Side-chain edits in a minibinder against a DUF4367 domain-containing protein

The starting design is an 82-residue minibinder that lays its second helix and first strand against a DUF4367 domain-containing protein from Bacillota. The structures and binding effects described here, however plausible, are computed predictions and have not been measured.

Target sequence: MGTYVEKPSLKVDWEQYADHATNDSMVKRGINQEMVDSYVANGKALSQGNGKYAFVSRDGVAVVTSNGKLVTTWSSANFDANMLEIVDKLFGKGK

Starting binder sequence: GKKFFKKYKDLLKKFDFSEDEVQTLIDIMQLYVKEMGVNYVSINIGKLYKKGTYLVARVDKNGNVGFYEYYEDDEEFLELIQ

Folding the sequences together gives this model.
Amino acid sequence: MGTYVEKPSLKVDWEQYADHATNDSMVKRGINQEMVDSYVANGKALSQGNGKYAFVSRDGVAVVTSNGKLVTTWSSANFDANMLEIVDKLFGKGK
Amino acid sequence: GKKFFKKYKDLLKKFDFSEDEVQTLIDIMQLYVKEMGVNYVSINIGKLYKKGTYLVARVDKNGNVGFYEYYEDDEEFLELIQ
Repeated sequence: MGTYVEKPSLKVDWEQYADHATNDSMVKRGINQEMVDSYVANGKALSQGNGKYAFVSRDGVAVVTSNGKLVTTWSSANFDANMLEIVDKLFGKGK
Repeated sequence: GKKFFKKYKDLLKKFDFSEDEVQTLIDIMQLYVKEMGVNYVSINIGKLYKKGTYLVARVDKNGNVGFYEYYEDDEEFLELIQ
């Protein structure tokens, strides 16, 4: 769990999984669908088991199921200095 | 991971964190500890602005996970986030 995996060919299915509660949480956090799609497209994948993947980038994180359902997301605006260092060291430029 | 969520469930809910969010943070922290060869890492993962308190997650090289609530002017908190 929490292991780097080869990035799956996975995108959030915004049409099929229209979850108003998740969408409202994204608005509160200042995150739109385009930002989440960017995290998935540019992020590196960690397998969390049970068909869930965390896509981690410098700009944010998205957790998505293998079916394309967004579980949760953060932007880097919510990262503290230690978290930013962790992300930079693990997922920074050139990696 | 169910083990630390059961122990810290009320604390994590107080800061409005879901199990999936916390597991993601722990997975990243565990990877960092392993890849960098450090003994532990601590991060501030949440804040209750009304009360001026913070939630800190710590992961060590042995796989131990802890969650700690601190006030923003607490000396132990200041050491922990150094």

The binder's helix begins with salt bridges to target Lys52 and Arg29, then crosses a largely nonpolar surface that includes Trp74, Met83, Ile86 and Leu90. Its strand makes backbone hydrogen bonds with target Asp80 and Asn82. Each design below is made from the best binder so far, called the working design, and compared with it.

Design 1. I28T replaces binder Ile28, which rests against target Val56 and Met83 midway along the helix. The edit is predicted to impair binding. The variant cannot be placed reliably on the target, but threonine is probably too small and polar for this hydrophobic site.

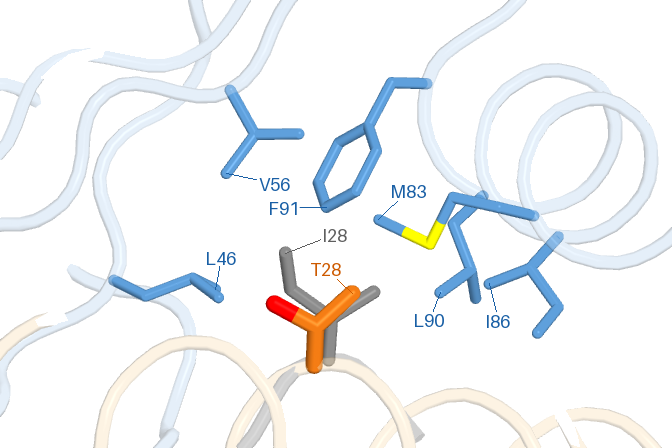
I28T overlaid on the earlier pose near target Val56 and Met83, with the old side chain gray, the new one orange and target residues blue. The close-ups each come from a single predicted structure, whose polar contacts are dashed; the discussion ignores those that don't recur across predictions.

Design 2. I28L exchanges the same isoleucine, beside target Val56 and Met83, for its isomer. Predicted binding improves, and this becomes the working design. Leucine keeps both contacts and also reaches target Leu46 and Phe91. Branching farther from the backbone probably lets it fill the site better.

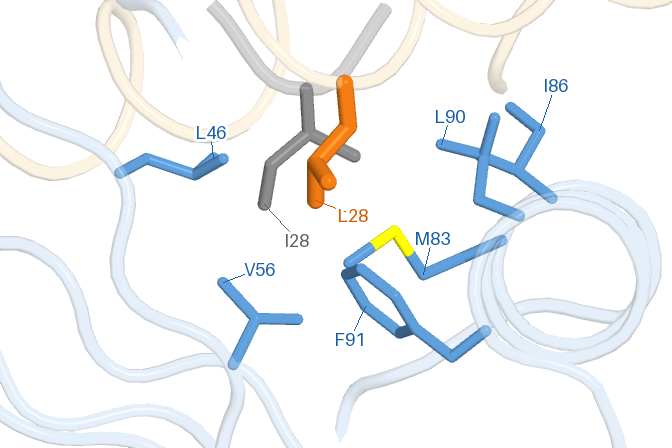
I28L among target Leu46, Val56, Met83 and Phe91.

Design 3. M36A shortens binder Met36, which lies against target Lys89 late in the helix. This is predicted to impair binding. Alanine hardly reaches the lysine, and binder Leu48 loses contact with target Asn78. A long side chain may be needed to cover the lysine's hydrocarbon stem.

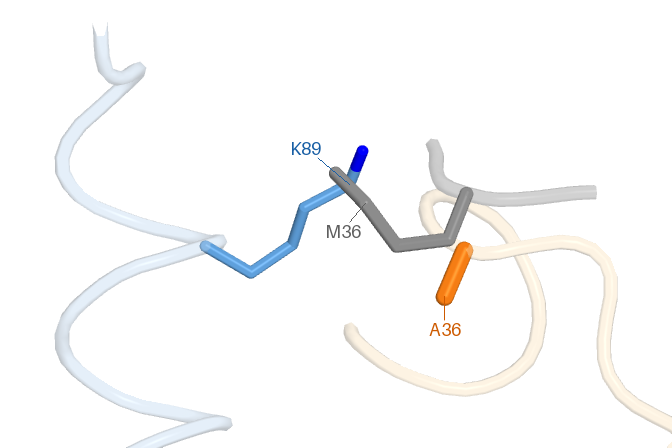
M36A beside target Lys89.

Design 4. D27L replaces binder Asp27, a helix residue that touches target Gly2 and hydrogen-bonds to its backbone. The edit is predicted to improve binding and is carried forward. Leucine meets target Met1, Gly2 and Gln48, while binder Ser42 and Lys47 gain hydrogen bonds to target Asn82 and the Ala77 backbone, respectively. Shedding the charge may matter as much as adding nonpolar surface.

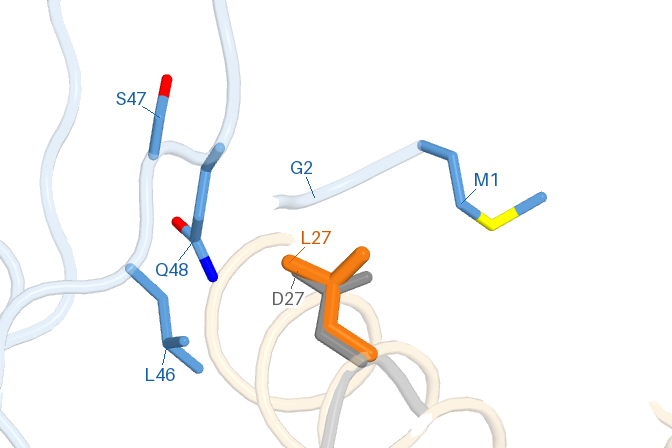
D27L near target Met1, Gly2 and Gln48.

Design 5. V41I enlarges binder Val41, a strand residue touching target Ile86. Binding is predicted to be impaired. Isoleucine keeps that contact, but hydrogen bonds from binder Ser42 to target Asn82 and from binder Asn44 to target Asp80 are lost. The extra bulk may nudge the strand out of position.

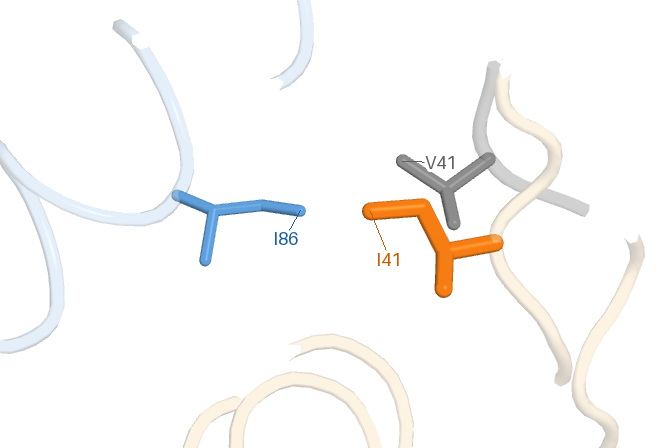
V41I beside target Ile86.

Design 6. L27I, L28I and Y32D alter the helix together. Binder Leu27 touches target Met1, Gly2 and Gln48; binder Leu28 touches target Leu46, Met83 and Phe91; and binder Tyr32 lies on target Ile86 and Lys89 while hydrogen-bonding to Glu85. The combination is predicted to impair binding greatly. Binder Ile27 shifts to target Leu46 and Gln48, Ile28 misses target Phe91, and Asp32 trades the hydrogen bond for a salt bridge with target Lys89. Poorer nonpolar packing is a likely cause, though no single edit can be blamed.

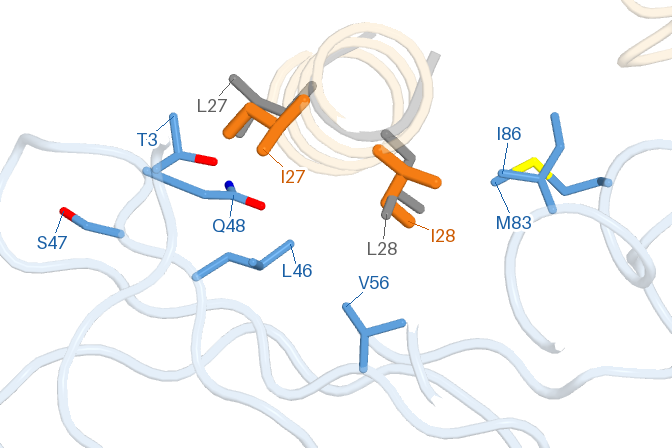
L28I and L27I near target Leu46, Gln48, Val56 and Met83.

Design 7. L25F puts a ring in place of binder Leu25, a helix residue touching target Met83. The prediction is for impaired binding. Phenylalanine touches both target Trp74 and Met83, but binder Lys47 loses its hold on target Ala77 and Asn78. In this setting, accommodating the ring may come at the expense of the binder's loop.

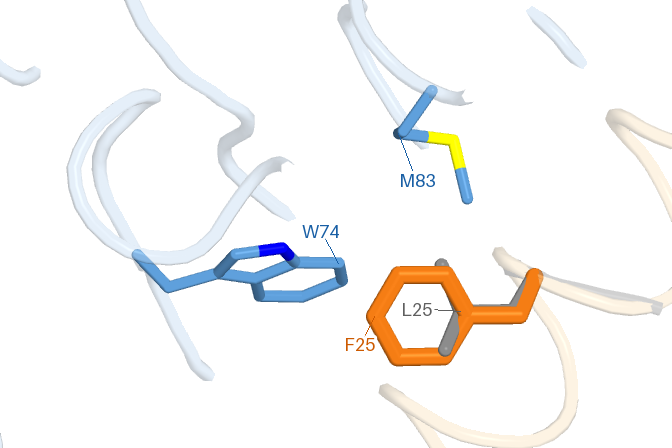
L25F beside target Trp74 and Met83.

Design 8. T24V, L31K and E35N all fall on the helix. Binder Thr24 hydrogen-bonds to target Gln48 and touches Trp74, while binder Leu31 and Glu35 both meet target Tyr4 and Leu90, the glutamate hydrogen-bonding to the tyrosine. Predicted binding is severely impaired, and no dependable pose emerges. Removing a hydroxyl and putting a charge on a nonpolar patch could both contribute, but their effects cannot be separated.

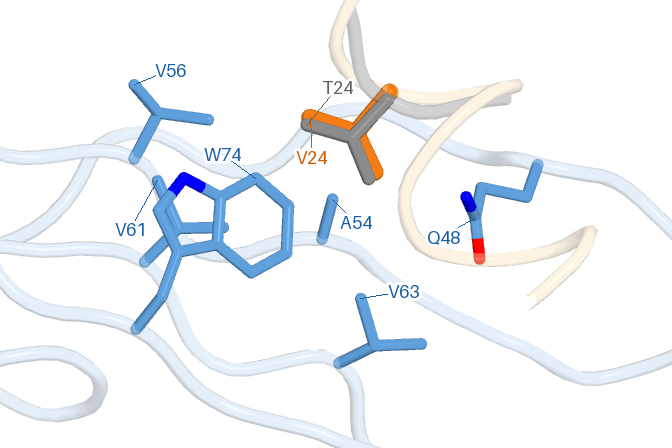
T24V near target Gln48, Val63 and Trp74.

Design 9. Y32M replaces binder Tyr32, the partner of target Glu85, Ile86 and Lys89. This edit alone is predicted to impair binding greatly. The binder's placement becomes uncertain, which suggests that a flexible methionine cannot stand in for the broad ring and its hydroxyl.

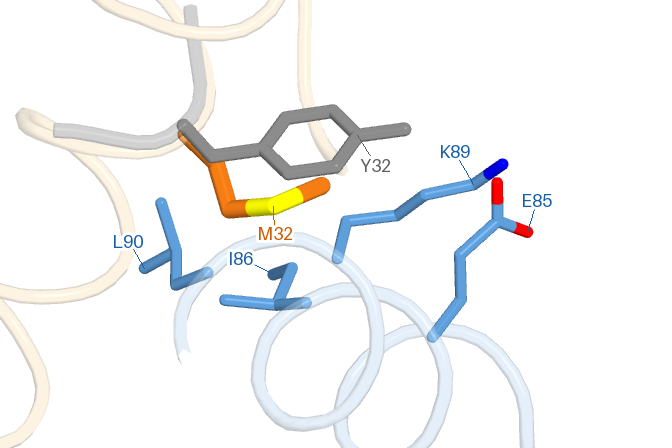
Y32M overlaid on the earlier pose near target Glu85, Ile86 and Lys89.

Design 10. D20W replaces binder Asp20, which forms a salt bridge with target Lys52 and touches Val71 early in the helix. A large impairment of binding is predicted. Tryptophan lies against target Gln48, Lys52 and Val71 and preserves a backbone hydrogen bond to Gln48. The added packing apparently cannot repay the lost charge pair.

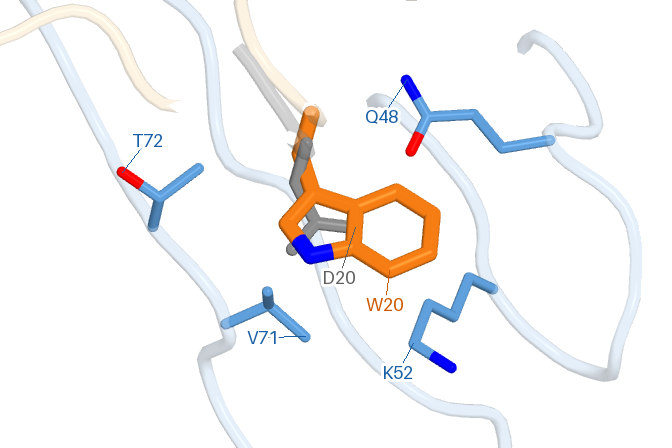
D20W among target Gln48, Lys52 and Val71.

Design 11. L31V, Y32R and I43E span helix and strand. Binder Leu31 touches target Tyr4 and Leu90, binder Tyr32 meets target Glu85, Ile86 and Lys89, and binder Ile43 rests on target Met83 and Ile86. Together the edits are predicted to impair binding severely, leaving no trustworthy pose. Two new charges near target Ile86 may be costly to bury, though the shorter valine could also matter.

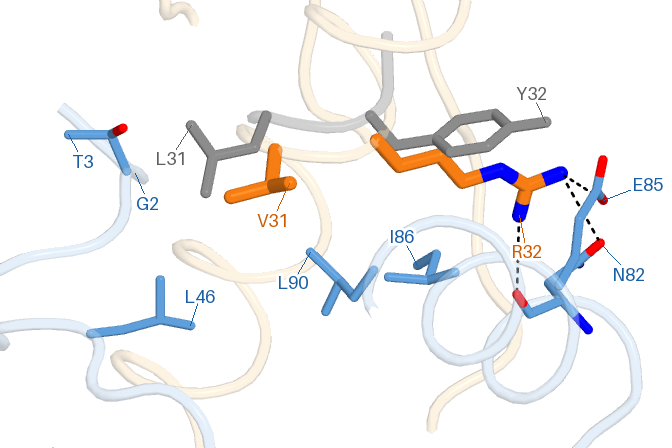
Y32R and L31V near target Leu46, Glu85, Ile86 and Leu90.

Design 12. L28S replaces binder Leu28, which nestles among target Leu46, Met83 and Phe91. Predicted binding is greatly impaired. Serine makes no lasting contact with the target, and binder Ser42 and Lys47 lose hydrogen bonds. As with threonine, a small polar side chain probably leaves the hydrophobic site unfilled.

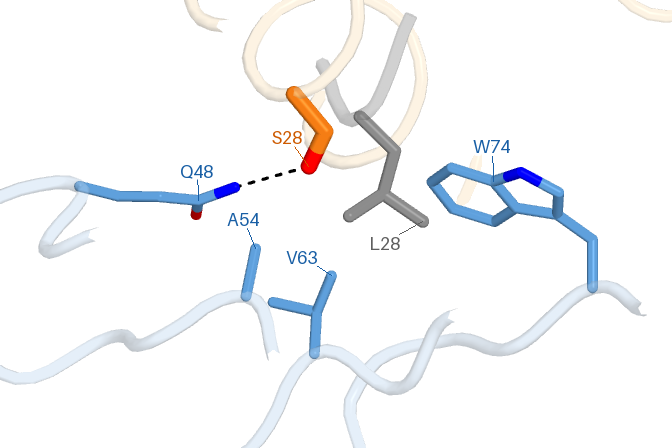
L28S, with the earlier binder overlaid on the new pose, near target Gln48, Ala54, Val63 and Trp74.

Design 13. S18M, L27N and V41I come together. Binder Ser18, in a loop, only grazes target Thr72; binder Leu27 touches target Met1, Gly2 and Gln48; and binder Val41 touches target Ile86. Predicted binding is essentially unchanged, so the working design stays. Binder Met18 settles against target Thr72, Asn27 skims target Ser47 and Gln48, and Ile41 adds target Asn82. Since V41I alone is unfavorable, the other two edits may be offsetting it.

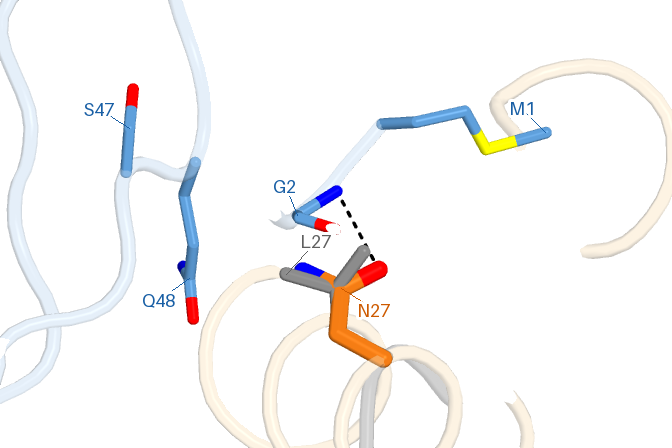
L27N near target Met1, Gly2, Ser47 and Gln48.

Design 14. S18M, L25F and L27N replace binder Ser18, near target Thr72; binder Leu25, on target Met83; and binder Leu27, on target Met1, Gly2 and Gln48. The combination is predicted to improve binding greatly and becomes the working design. Binder Phe25 touches target Trp74 and Met83, while Met18 has no persistent contact and Asn27 only glancing ones. Elsewhere, binder Thr24 gains a backbone hydrogen bond to target Gln48, and binder Leu28 and Leu48 reach target Ile86 and Trp74, respectively. Because L25F alone is unfavorable, its companions may let the helix settle in a way that suits the ring, although their own contacts do not explain the gain.

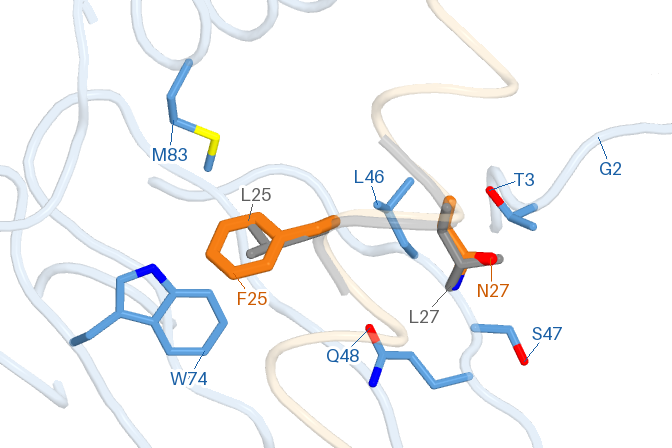
L27N and L25F near target Leu46, Gln48, Trp74 and Met83.

Design 15. I43Q replaces binder Ile43, the strand residue on target Met83 and Ile86. It is predicted to impair binding sharply. Glutamine hydrogen-bonds to target Asp80 and the Met83 backbone, but both it and binder Leu28 lose touch with target Ile86. The new polar bonds seem a poor exchange for hydrophobic packing.

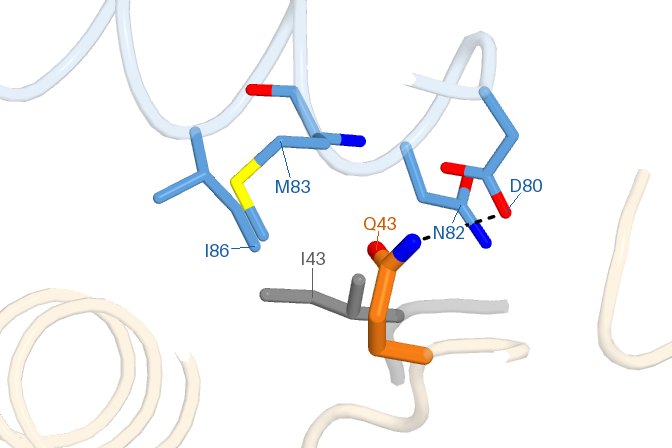
I43Q among target Asp80, Asn82, Met83 and Ile86.

Design 16. E21Q, Q23T and K47I alter the helix and a loop. Binder Glu21 forms a salt bridge with target Arg29, hydrogen-bonds to Thr72 and touches Trp74; binder Gln23 touches target Gln48; and binder Lys47 touches target Asn78. Binding is predicted to be greatly impaired. Binder Gln21 retains only target Trp74, Thr23 scarcely reaches target Gln48, and Ile47 finds no steady partner. The lost salt bridge is a plausible cause, but it is not tested alone.

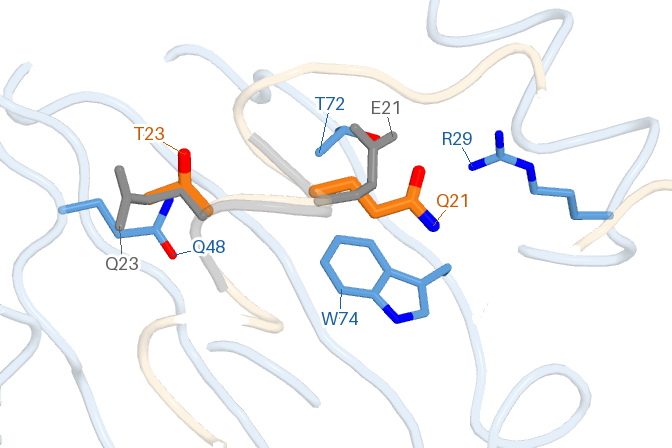
E21Q and Q23T near target Arg29, Gln48, Thr72 and Trp74.

The best overall is design 14, which differs from the start by S18M, L25F, D27N and I28L. It is predicted to bind far better than the starting design, and its interface is modelled with confidence.

Final binder sequence: GKKFFKKYKDLLKKFDFMEDEVQTFINLMQLYVKEMGVNYVSINIGKLYKKGTYLVARVDKNGNVGFYEYYEDDEEFLELIQ

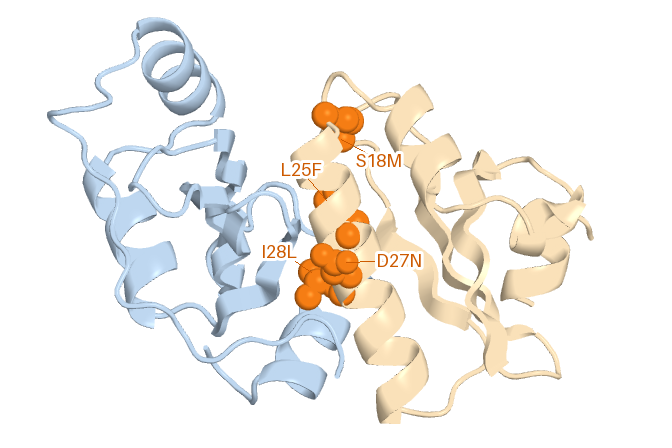
The final complex, with the target pale blue, the binder pale orange and side chains that differ from the start as orange spheres.

For this target, the predictions favor a close hydrophobic fit around its Met83 and Ile86. On the binder, that means leucine at 28, tyrosine at 32, valine at 41 and isoleucine at 43, with a long side chain at 36 to reach target Lys89. Binder position 27 seems to prefer an uncharged residue, and phenylalanine at 25 is favored in company with Met18 and Asn27, but not alone.

Around that core, the predictions favor keeping binder Asp20 opposite target Lys52 and preserving the strand's hydrogen bonds to target Asp80 and Asn82. Binder Glu21, Thr24, Leu31 and Glu35 also look worth keeping, though that evidence comes only from combined edits. The binder changes to avoid are small polar residues at 28, loss of the ring at 32, truncation at 36, a polar residue at 43, and bulk in place of the charge at 20.